# Side-chain substitutions in a minibinder against a DUF4258 domain-containing protein

The target, a DUF4258 domain-containing protein from Alphaproteobacteria: MLFYSAHADAVIAARKIEKIWVEKTLAAPDWIEPDPADLTVSRAFKQIEDFGNRVLRVAYRPIGADILVITVFFDRGARR

The starting design, a 78-residue minibinder: MEEVIEIAEKYLEYLSKNPTRENVIAFIEFILENFFDEDSENFPQQEEELARIFLLFEENKGAKEGIEKLLEFLRRLR

Structure prediction before any mutation:
């Protein structure tokens, strides 16, 4: 099940990010990498065709069968 | 920036005594408006660091450790 932190909800609203984009990024990321500052956190990246092919970056923590989304933003420097 | 830091400190004092989800979201919105430049090369690191600090704050319901980390982070942005 997918959960959002208070911070994630706030930035999603403020940055006008669609939650469907977050869901698609987590379900079928273009690539994933660990967060070197916190090994319990991963980063999922996906190019969003519906929004100018910008790369969405989702920081999340797996908690058993659930996922906690920690933050979401478009990463202008992201490269595979 | 000094005025914004003083406002943030007072806001954090209030938040430590009233750590509801709504109050956390309002404070996050204040931080986003006053402390971040999304075009900065440091933005991805700063955003993820802030998000981890707020998660700690939320999990500990405004405990002193989370408040101290938030203040330390905001001061580094000066």
């Amino acid at each position: 099940m997918l959960f959002y932190s208070a911070h994630a909800d706030a930035v999603i609203a403020a940055r006008k990010i669609e939650k469907i984009w977050v869901e698609k990024t987590l379900a079928a990321p273009d690539w994933i990498e660990p967060d070197p500052a916190d090994l319990t956190v991963s980063r999922a990246f996906k190019q969003i065709e519906d929004f100018g092919n910008r790369v969405l970056r989702v920081a999340y923590r797996p908690i058993g069968a659930d996922i906690l989304v920690i933050t979401v933003f478009f990463d202008r420097g992201a490269r595979r | 920036m000094e005025e914004v830091i003083e406002i943030a400190e007072k806001y954090l004092e209030y938040l430590s005594k009233n750590p509801t989800r709504e109050n956390v979201i309002a404070f996050i919105e204040f931080i986003l408006e006053n402390f971040f430049d999304e075009d900065s090369e440091n933005f991805p690191q700063q955003e993820e660091e802030l998000a981890r600090i707020f998660l700690l704050f939320e999990e500990n319901k405004g405990a002193k450790e989370g408040i101290e980390k938030l203040l330390e982070f905001l001061r580094r942005l000066r």

The target site includes a helical stretch from Ala6 to Arg15, a strand surface bearing Arg43, Arg57, Arg61, Leu68, Ile70, Thr71 and Phe73, and loop residues such as Ser5, Asp35 and Arg76. The binder meets it with its second and third helices and the loop between them.

All structures and binding effects described here come from computation, not measurement. Substitutions are always in the binder, and each variant is compared with the parent, the best design up to that point.

1. Is the E38R, P44K, E47R variant predicted to improve binding? No, it is a large regression. In the parent, Glu38 and Glu47 form salt bridges with target Arg15, Glu47 hydrogen-bonds to target His7 and Thr71, and Pro44 rests on target Phe73. The variant cannot be placed reliably, plausibly because three new positive charges face an arginine-rich surface.

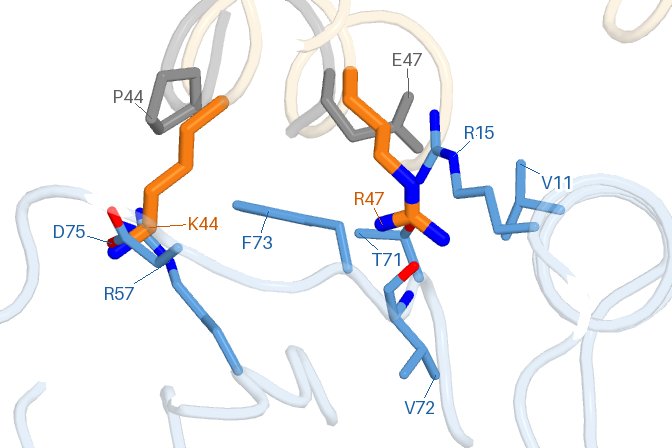
E47R and P44K are overlaid on the parent's pose near target Arg15, Thr71 and Phe73, with old side chains gray, new ones orange and target residues blue. In every panel, a dashed line is a polar contact in that particular model; the text goes by what most predictions agree on, which may be fewer bonds.

2. How does R21K with A51L compare with the parent in predicted affinity? It falls far short. Arg21 pairs with target Asp9 and hydrogen-bonds to the backbone of target Tyr4 and Ser5, while Ala51 fits against target His7, Ile70 and Thr71. No dependable binding arrangement emerges. Leucine may be too bulky for alanine's space, though the two substitutions cannot be separated here.

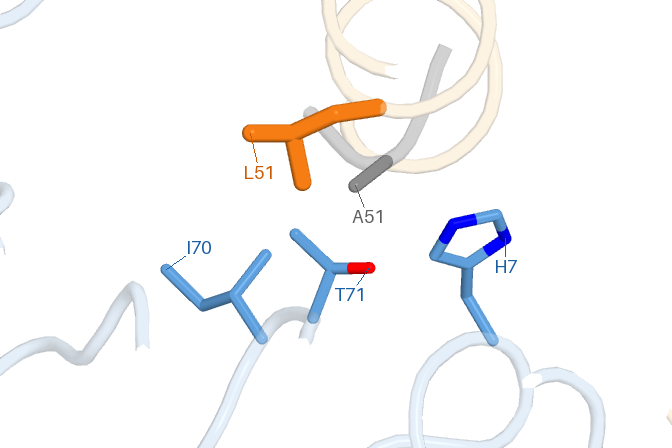
A51L is shown with target His7, Ile70 and Thr71.

3. Do R52I, L55M and E59D raise modelled binding? They lower it sharply. The parent has salt bridges from Arg52 to target Asp35 and from Glu59 to target Arg61, with Leu55 against target Leu68 and Ile70. Isoleucine cannot form the first bridge, and aspartate may be too short for the second, but the variant's placement is too uncertain to tell.

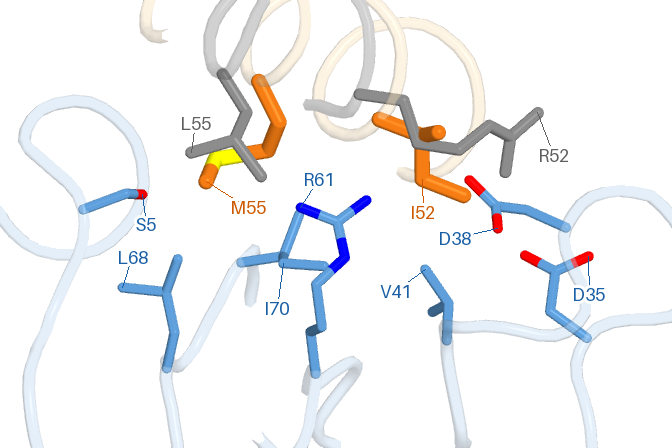
R52I and L55M are shown with target Asp35, Asp38, Leu68 and Ile70.

4. What is the verdict on I28A, E48G and L55K? Strongly unfavourable; predicted binding drops, and no trustworthy pose is found. Alanine trims the Ile28 side chain that covers target His7 and Ala10, glycine removes Glu48's salt bridges to target Arg43 and Arg57, and lysine brings charge to the nonpolar target pair Leu68 and Ile70. Any of these could contribute.

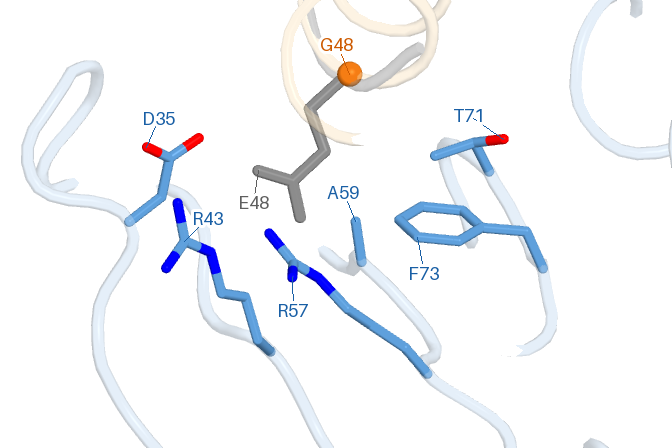
E48G is overlaid on the parent's pose near target Asp35, Arg43, Arg57 and Phe73.

5. Does R21K with L32D represent an improvement? Yes, a predicted improvement. Leu32 lay against target Val11, whereas Asp32 forms a salt bridge with target Arg15, which Glu38 releases. Lys21 gives up arginine's backbone hydrogen bonds and only grazes target Asp9. Along the second helix, Val24, Ile25 and Ile28 pick up target Ala10, Ala13 and Val11, respectively. The new charge pair and resettled packing may explain the gain. R21K is evidently tolerable here, which casts suspicion on A51L in variant 2. This variant becomes the parent.

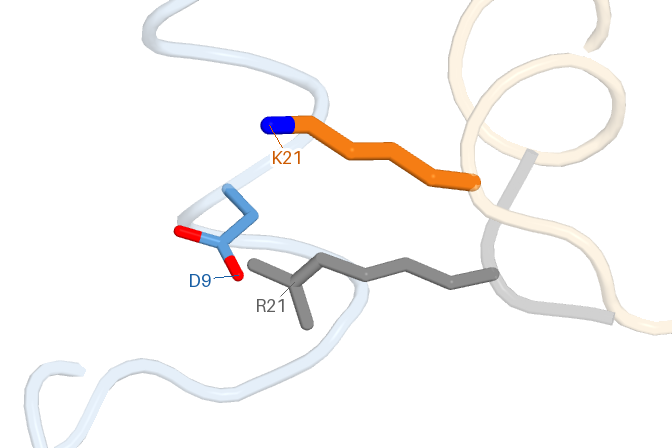
R21K is shown beside target Asp9, with the old binder overlaid on the new pose.

6. How does the I25V, E29K, F43Y variant compare in expected affinity? It outperforms the parent. The smaller Val25 keeps target Ala10 and exchanges target Ala13 for Ala14. Lys29 lies against target Ala14 as glutamate did, and Tyr43 keeps phenylalanine's contact with target Phe73. Lys21 and Glu58 also settle against target Asp9 and Ser5, respectively. A snugger fit is plausible, but no single substitution can take the credit. All three carry forward into the new parent.

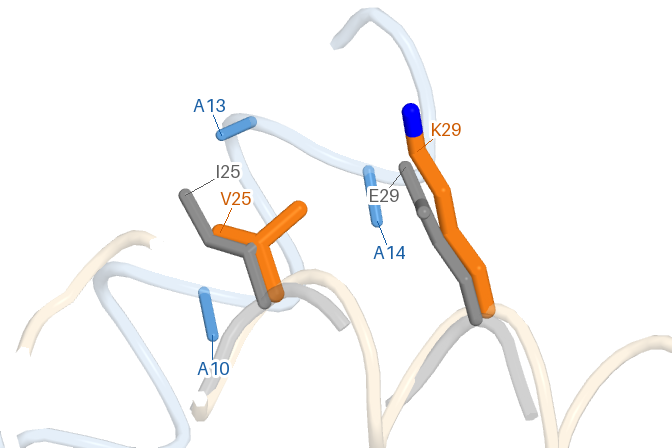
I25V and E29K are shown with target Ala10, Ala13 and Ala14.

7. Do S40D, Q46R and E58D raise predicted binding? They reduce it greatly. Asp58 retains Glu58's hydrogen bond to the backbone of target Ala6 but loses its packing against target Ser5 and Ala6. Val24 and Val25 also leave target Ala10. Positions 40 and 46 make no lasting target contact before or after, so the contacts explain little of so large a drop.

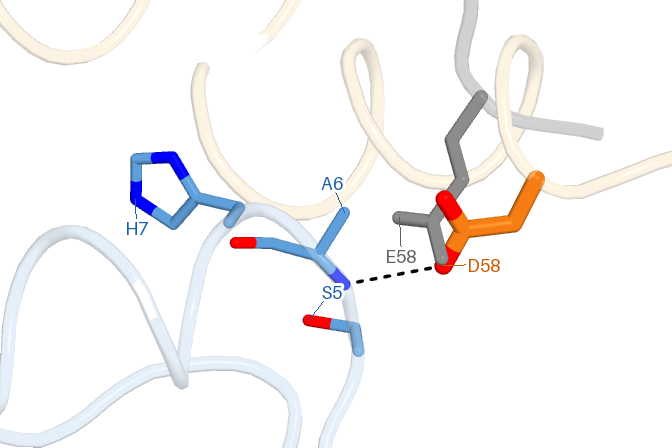
E58D is shown with target Ser5, Ala6 and His7.

8. What verdict do E47M, E58D and K61G earn? Very unfavourable; computed binding goes down. Met47 lies against target His7, Val11 and Phe73, but lacks glutamate's hydrogen bonds to target His7 and Thr71 and its salt bridge to target Arg15. Asp58 loses steady contact, and position 61 has none in either form. The missing polar bonds are a likely cause.

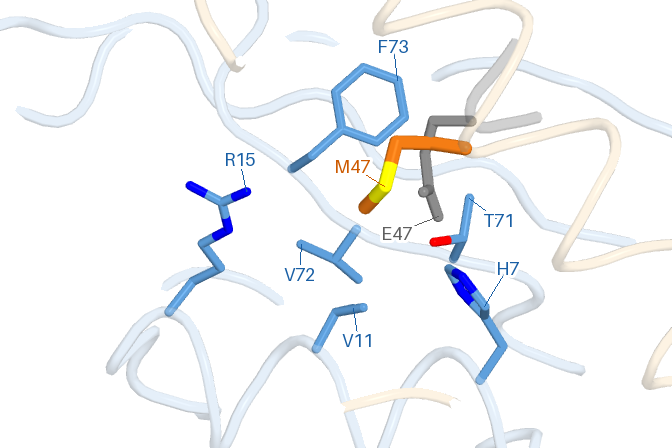
E47M is shown with target His7, Val11, Arg15, Thr71 and Phe73.

9. Is L56I with E58D an improvement? No; predicted binding is about the same, and the parent stays. Position 56 has no regular target contact with either side chain. The shorter Asp58 merely brushes target Ala6, without the backbone hydrogen bond. That bond thus appears dispensable, and E58D alone is unlikely to account for variants 7 and 8.

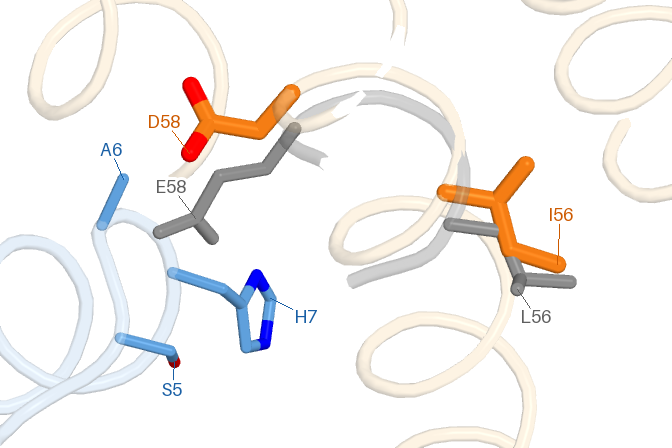
E58D and L56I are shown with target Ser5, Ala6 and His7.

10. How does E47M with G62D compare with the parent? Its modelled affinity falls far short. Met47 again trades glutamate's polar bonds for nonpolar contact, and Glu38's renewed salt bridge to target Arg15 does not appear to compensate. Position 62 stays clear of the target, which points toward E47M, although replacing a loop glycine could affect the fold.

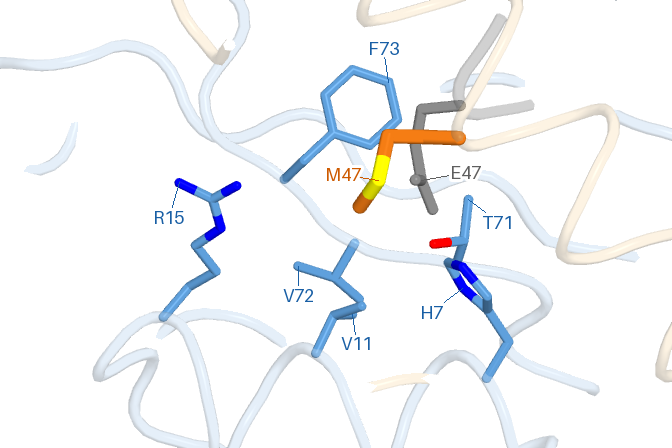
E47M is shown beside target His7, Arg15 and Thr71.

11. Do E47M, F54L and E58D raise expected binding? They lower it substantially. Leu54 keeps phenylalanine's contact with target His7, and Asp58 keeps the hydrogen bond to the target Ala6 backbone. The clearest chemical loss is again at position 47, where methionine cannot replace a carboxylate's bonds to target His7, Arg15 and Thr71.

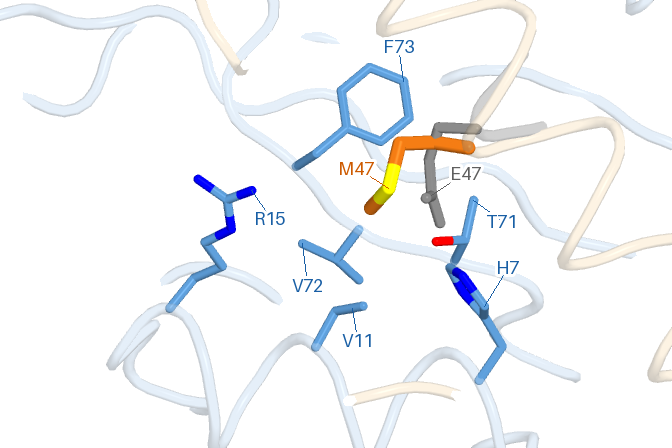
E47M is shown among target His7, Val11, Arg15 and Phe73.

12. What is the verdict on E47F with F54L? Strongly unfavourable for predicted binding. Phe47 spreads across target His7, Val11, Arg15, Thr71 and Phe73, and Leu54 still meets target His7. Yet the ring makes neither glutamate's hydrogen bonds nor its salt bridge. The inference is that covering this polar patch is no substitute for bonding with it.

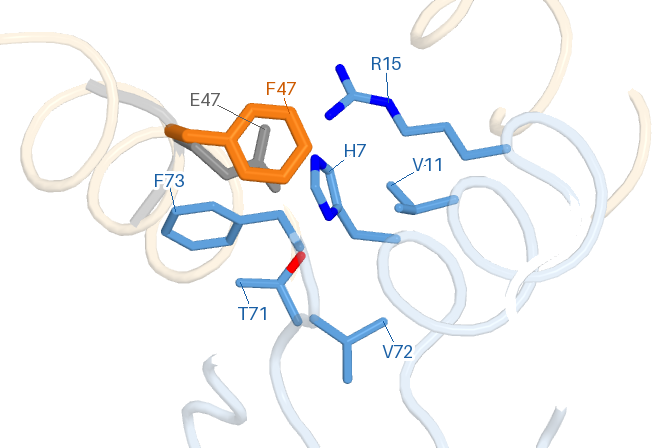
E47F is shown with target His7, Val11, Arg15, Thr71 and Phe73.

13. Is the I28G, E47M, E58D variant an improvement? No, a large predicted regression. Ile28 sits against target Val11 and Ala14, whereas Gly28 scarcely reaches target Ala10 and may weaken its own helix. Met47 lacks glutamate's polar bonds, and Asp58 loses hold of the target. Lys21 gains a salt bridge to target Asp9 and a hydrogen bond to the target Tyr4 backbone, apparently too little to offset this.

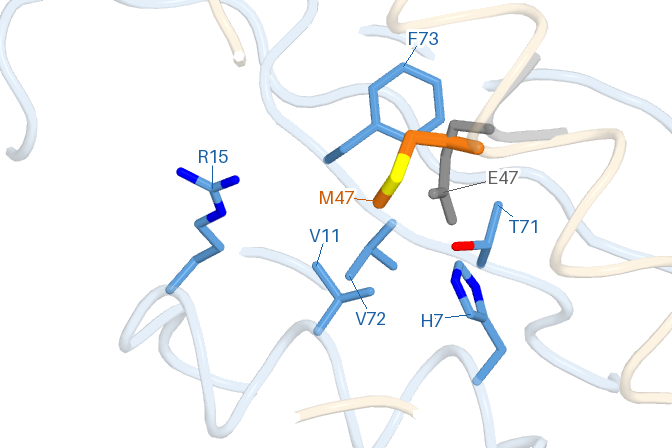
E47M is shown near target His7, Thr71 and Phe73.

14. How does the E48S, L50I, F54M variant compare in computed affinity? It falls far below the parent. Serine escapes Glu48's nearness to the like-charged target Asp35, but forfeits salt bridges to target Arg43 and Arg57 and packing on target Phe73. Met54 keeps target His7, while Ile50 only skims it and Ala51 loses it. Both the lost charge pairs and the looser packing probably matter.

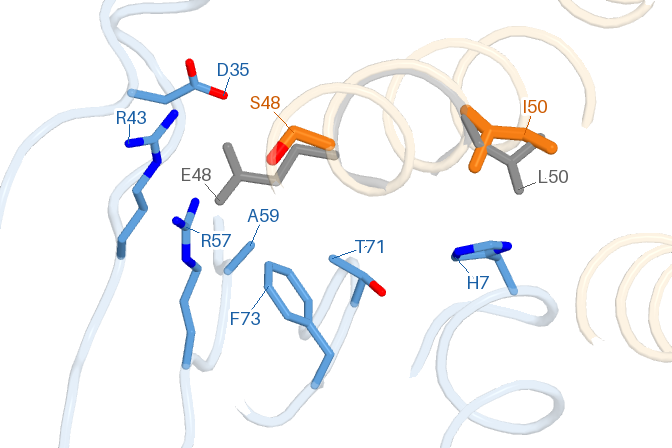
E48S and L50I are shown with target His7, Asp35, Arg43, Arg57 and Phe73.

15. Do E47M, L71K and L77I raise predicted binding? They lower it steeply. Met47 again lacks the bonds to target His7, Arg15 and Thr71, and Ile28 slips from target Val11 and Ala14 to Ala10. Binder positions 71 and 77, in the fourth helix, make no consistent target contact, though a lysine replacing leucine could disturb the binder's own packing.

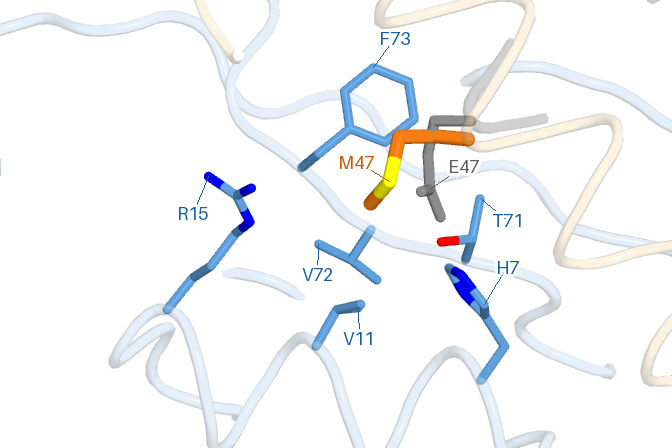
E47M is shown next to target Val11, Arg15 and Thr71.

16. What verdict does E13D with V24M receive? Unfavourable; modelled binding goes down. Val24 sits against target Ala10, while the longer Met24 makes only glancing contact with target Ala6, His7 and Ala10. Glu58 also leaves target Ser5. With position 13 off the interface, a poorer fit of methionine is the likelier explanation.

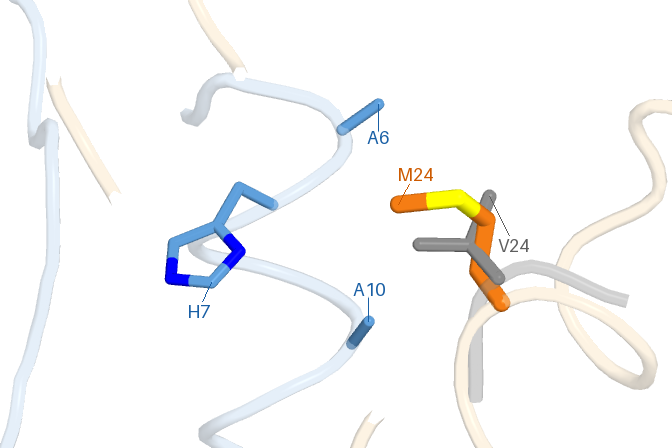
V24M is shown with target Ala6, His7 and Ala10.

17. Is the I28G, E47M, R76K variant an improvement? No, a predicted regression. As in variant 13, Gly28 gives up target Val11 and Ala14, Met47 lacks glutamate's polar bonds, and Lys21 gains a salt bridge to target Asp9. Binder position 76 makes no sustained target contact. The drop is milder than in the other E47M variants, and the contacts do not say why.

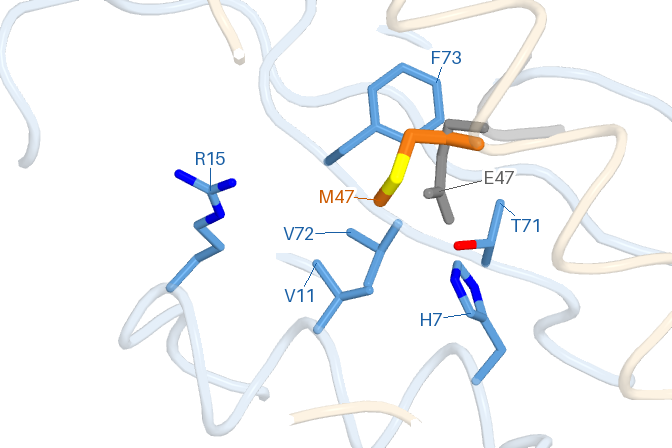
E47M is shown alongside target His7, Val11, Arg15 and Thr71.

The best design overall is variant 6, carrying R21K, I25V, E29K, L32D and F43Y. It is predicted to bind far better than the starting design, and its interface is modelled with confidence.

Its sequence: MEEVIEIAEKYLEYLSKNPTKENVVAFIKFIDENFFDEDSENYPQQEEELARIFLLFEENKGAKEGIEKLLEFLRRLR

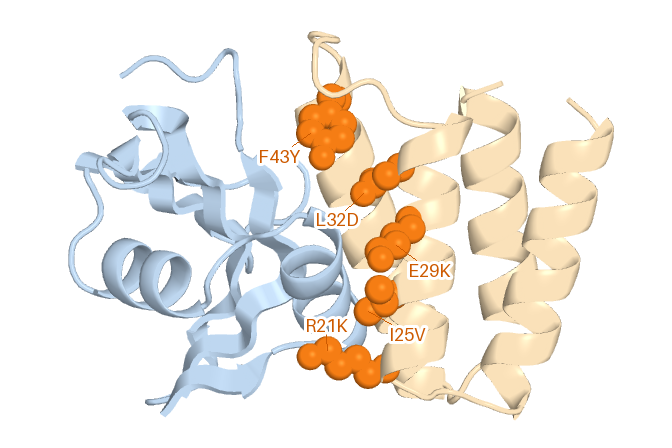
The whole final complex is shown with the target pale blue, the binder pale orange and the side chains that differ from the start as orange spheres.

For this target, the predictions favour acidic side chains facing its arginines. The strongest case is binder Glu47, which bonds to target His7, Arg15 and Thr71: every variant replacing it fares worse, although none changes it alone. The best design also pairs Glu48 with target Arg43 and Arg57, Asp32 with target Arg15, and Glu38 and Asp39 with target Arg76. Binder Arg52 supplies the opposite charge for target Asp35.

Around these charges, the predictions favour close nonpolar packing. That means compact, branched side chains at binder positions 24, 25 and 28 against target Ala10, Val11 and Ala14, and a small residue at 51 against target His7, Ile70 and Thr71. Leu50 and Phe54 flank target His7, Leu55 meets target Leu68, and an aromatic ring at 43 joins Pro44 on target Phe73. Position 58 appears more forgiving.

With the caution that these substitutions all came in combinations, the predictions argue against positive or nonpolar residues at binder position 47, loss of the acid at 48, extra bulk at 24 or 51, and stripping back the side chain at 28.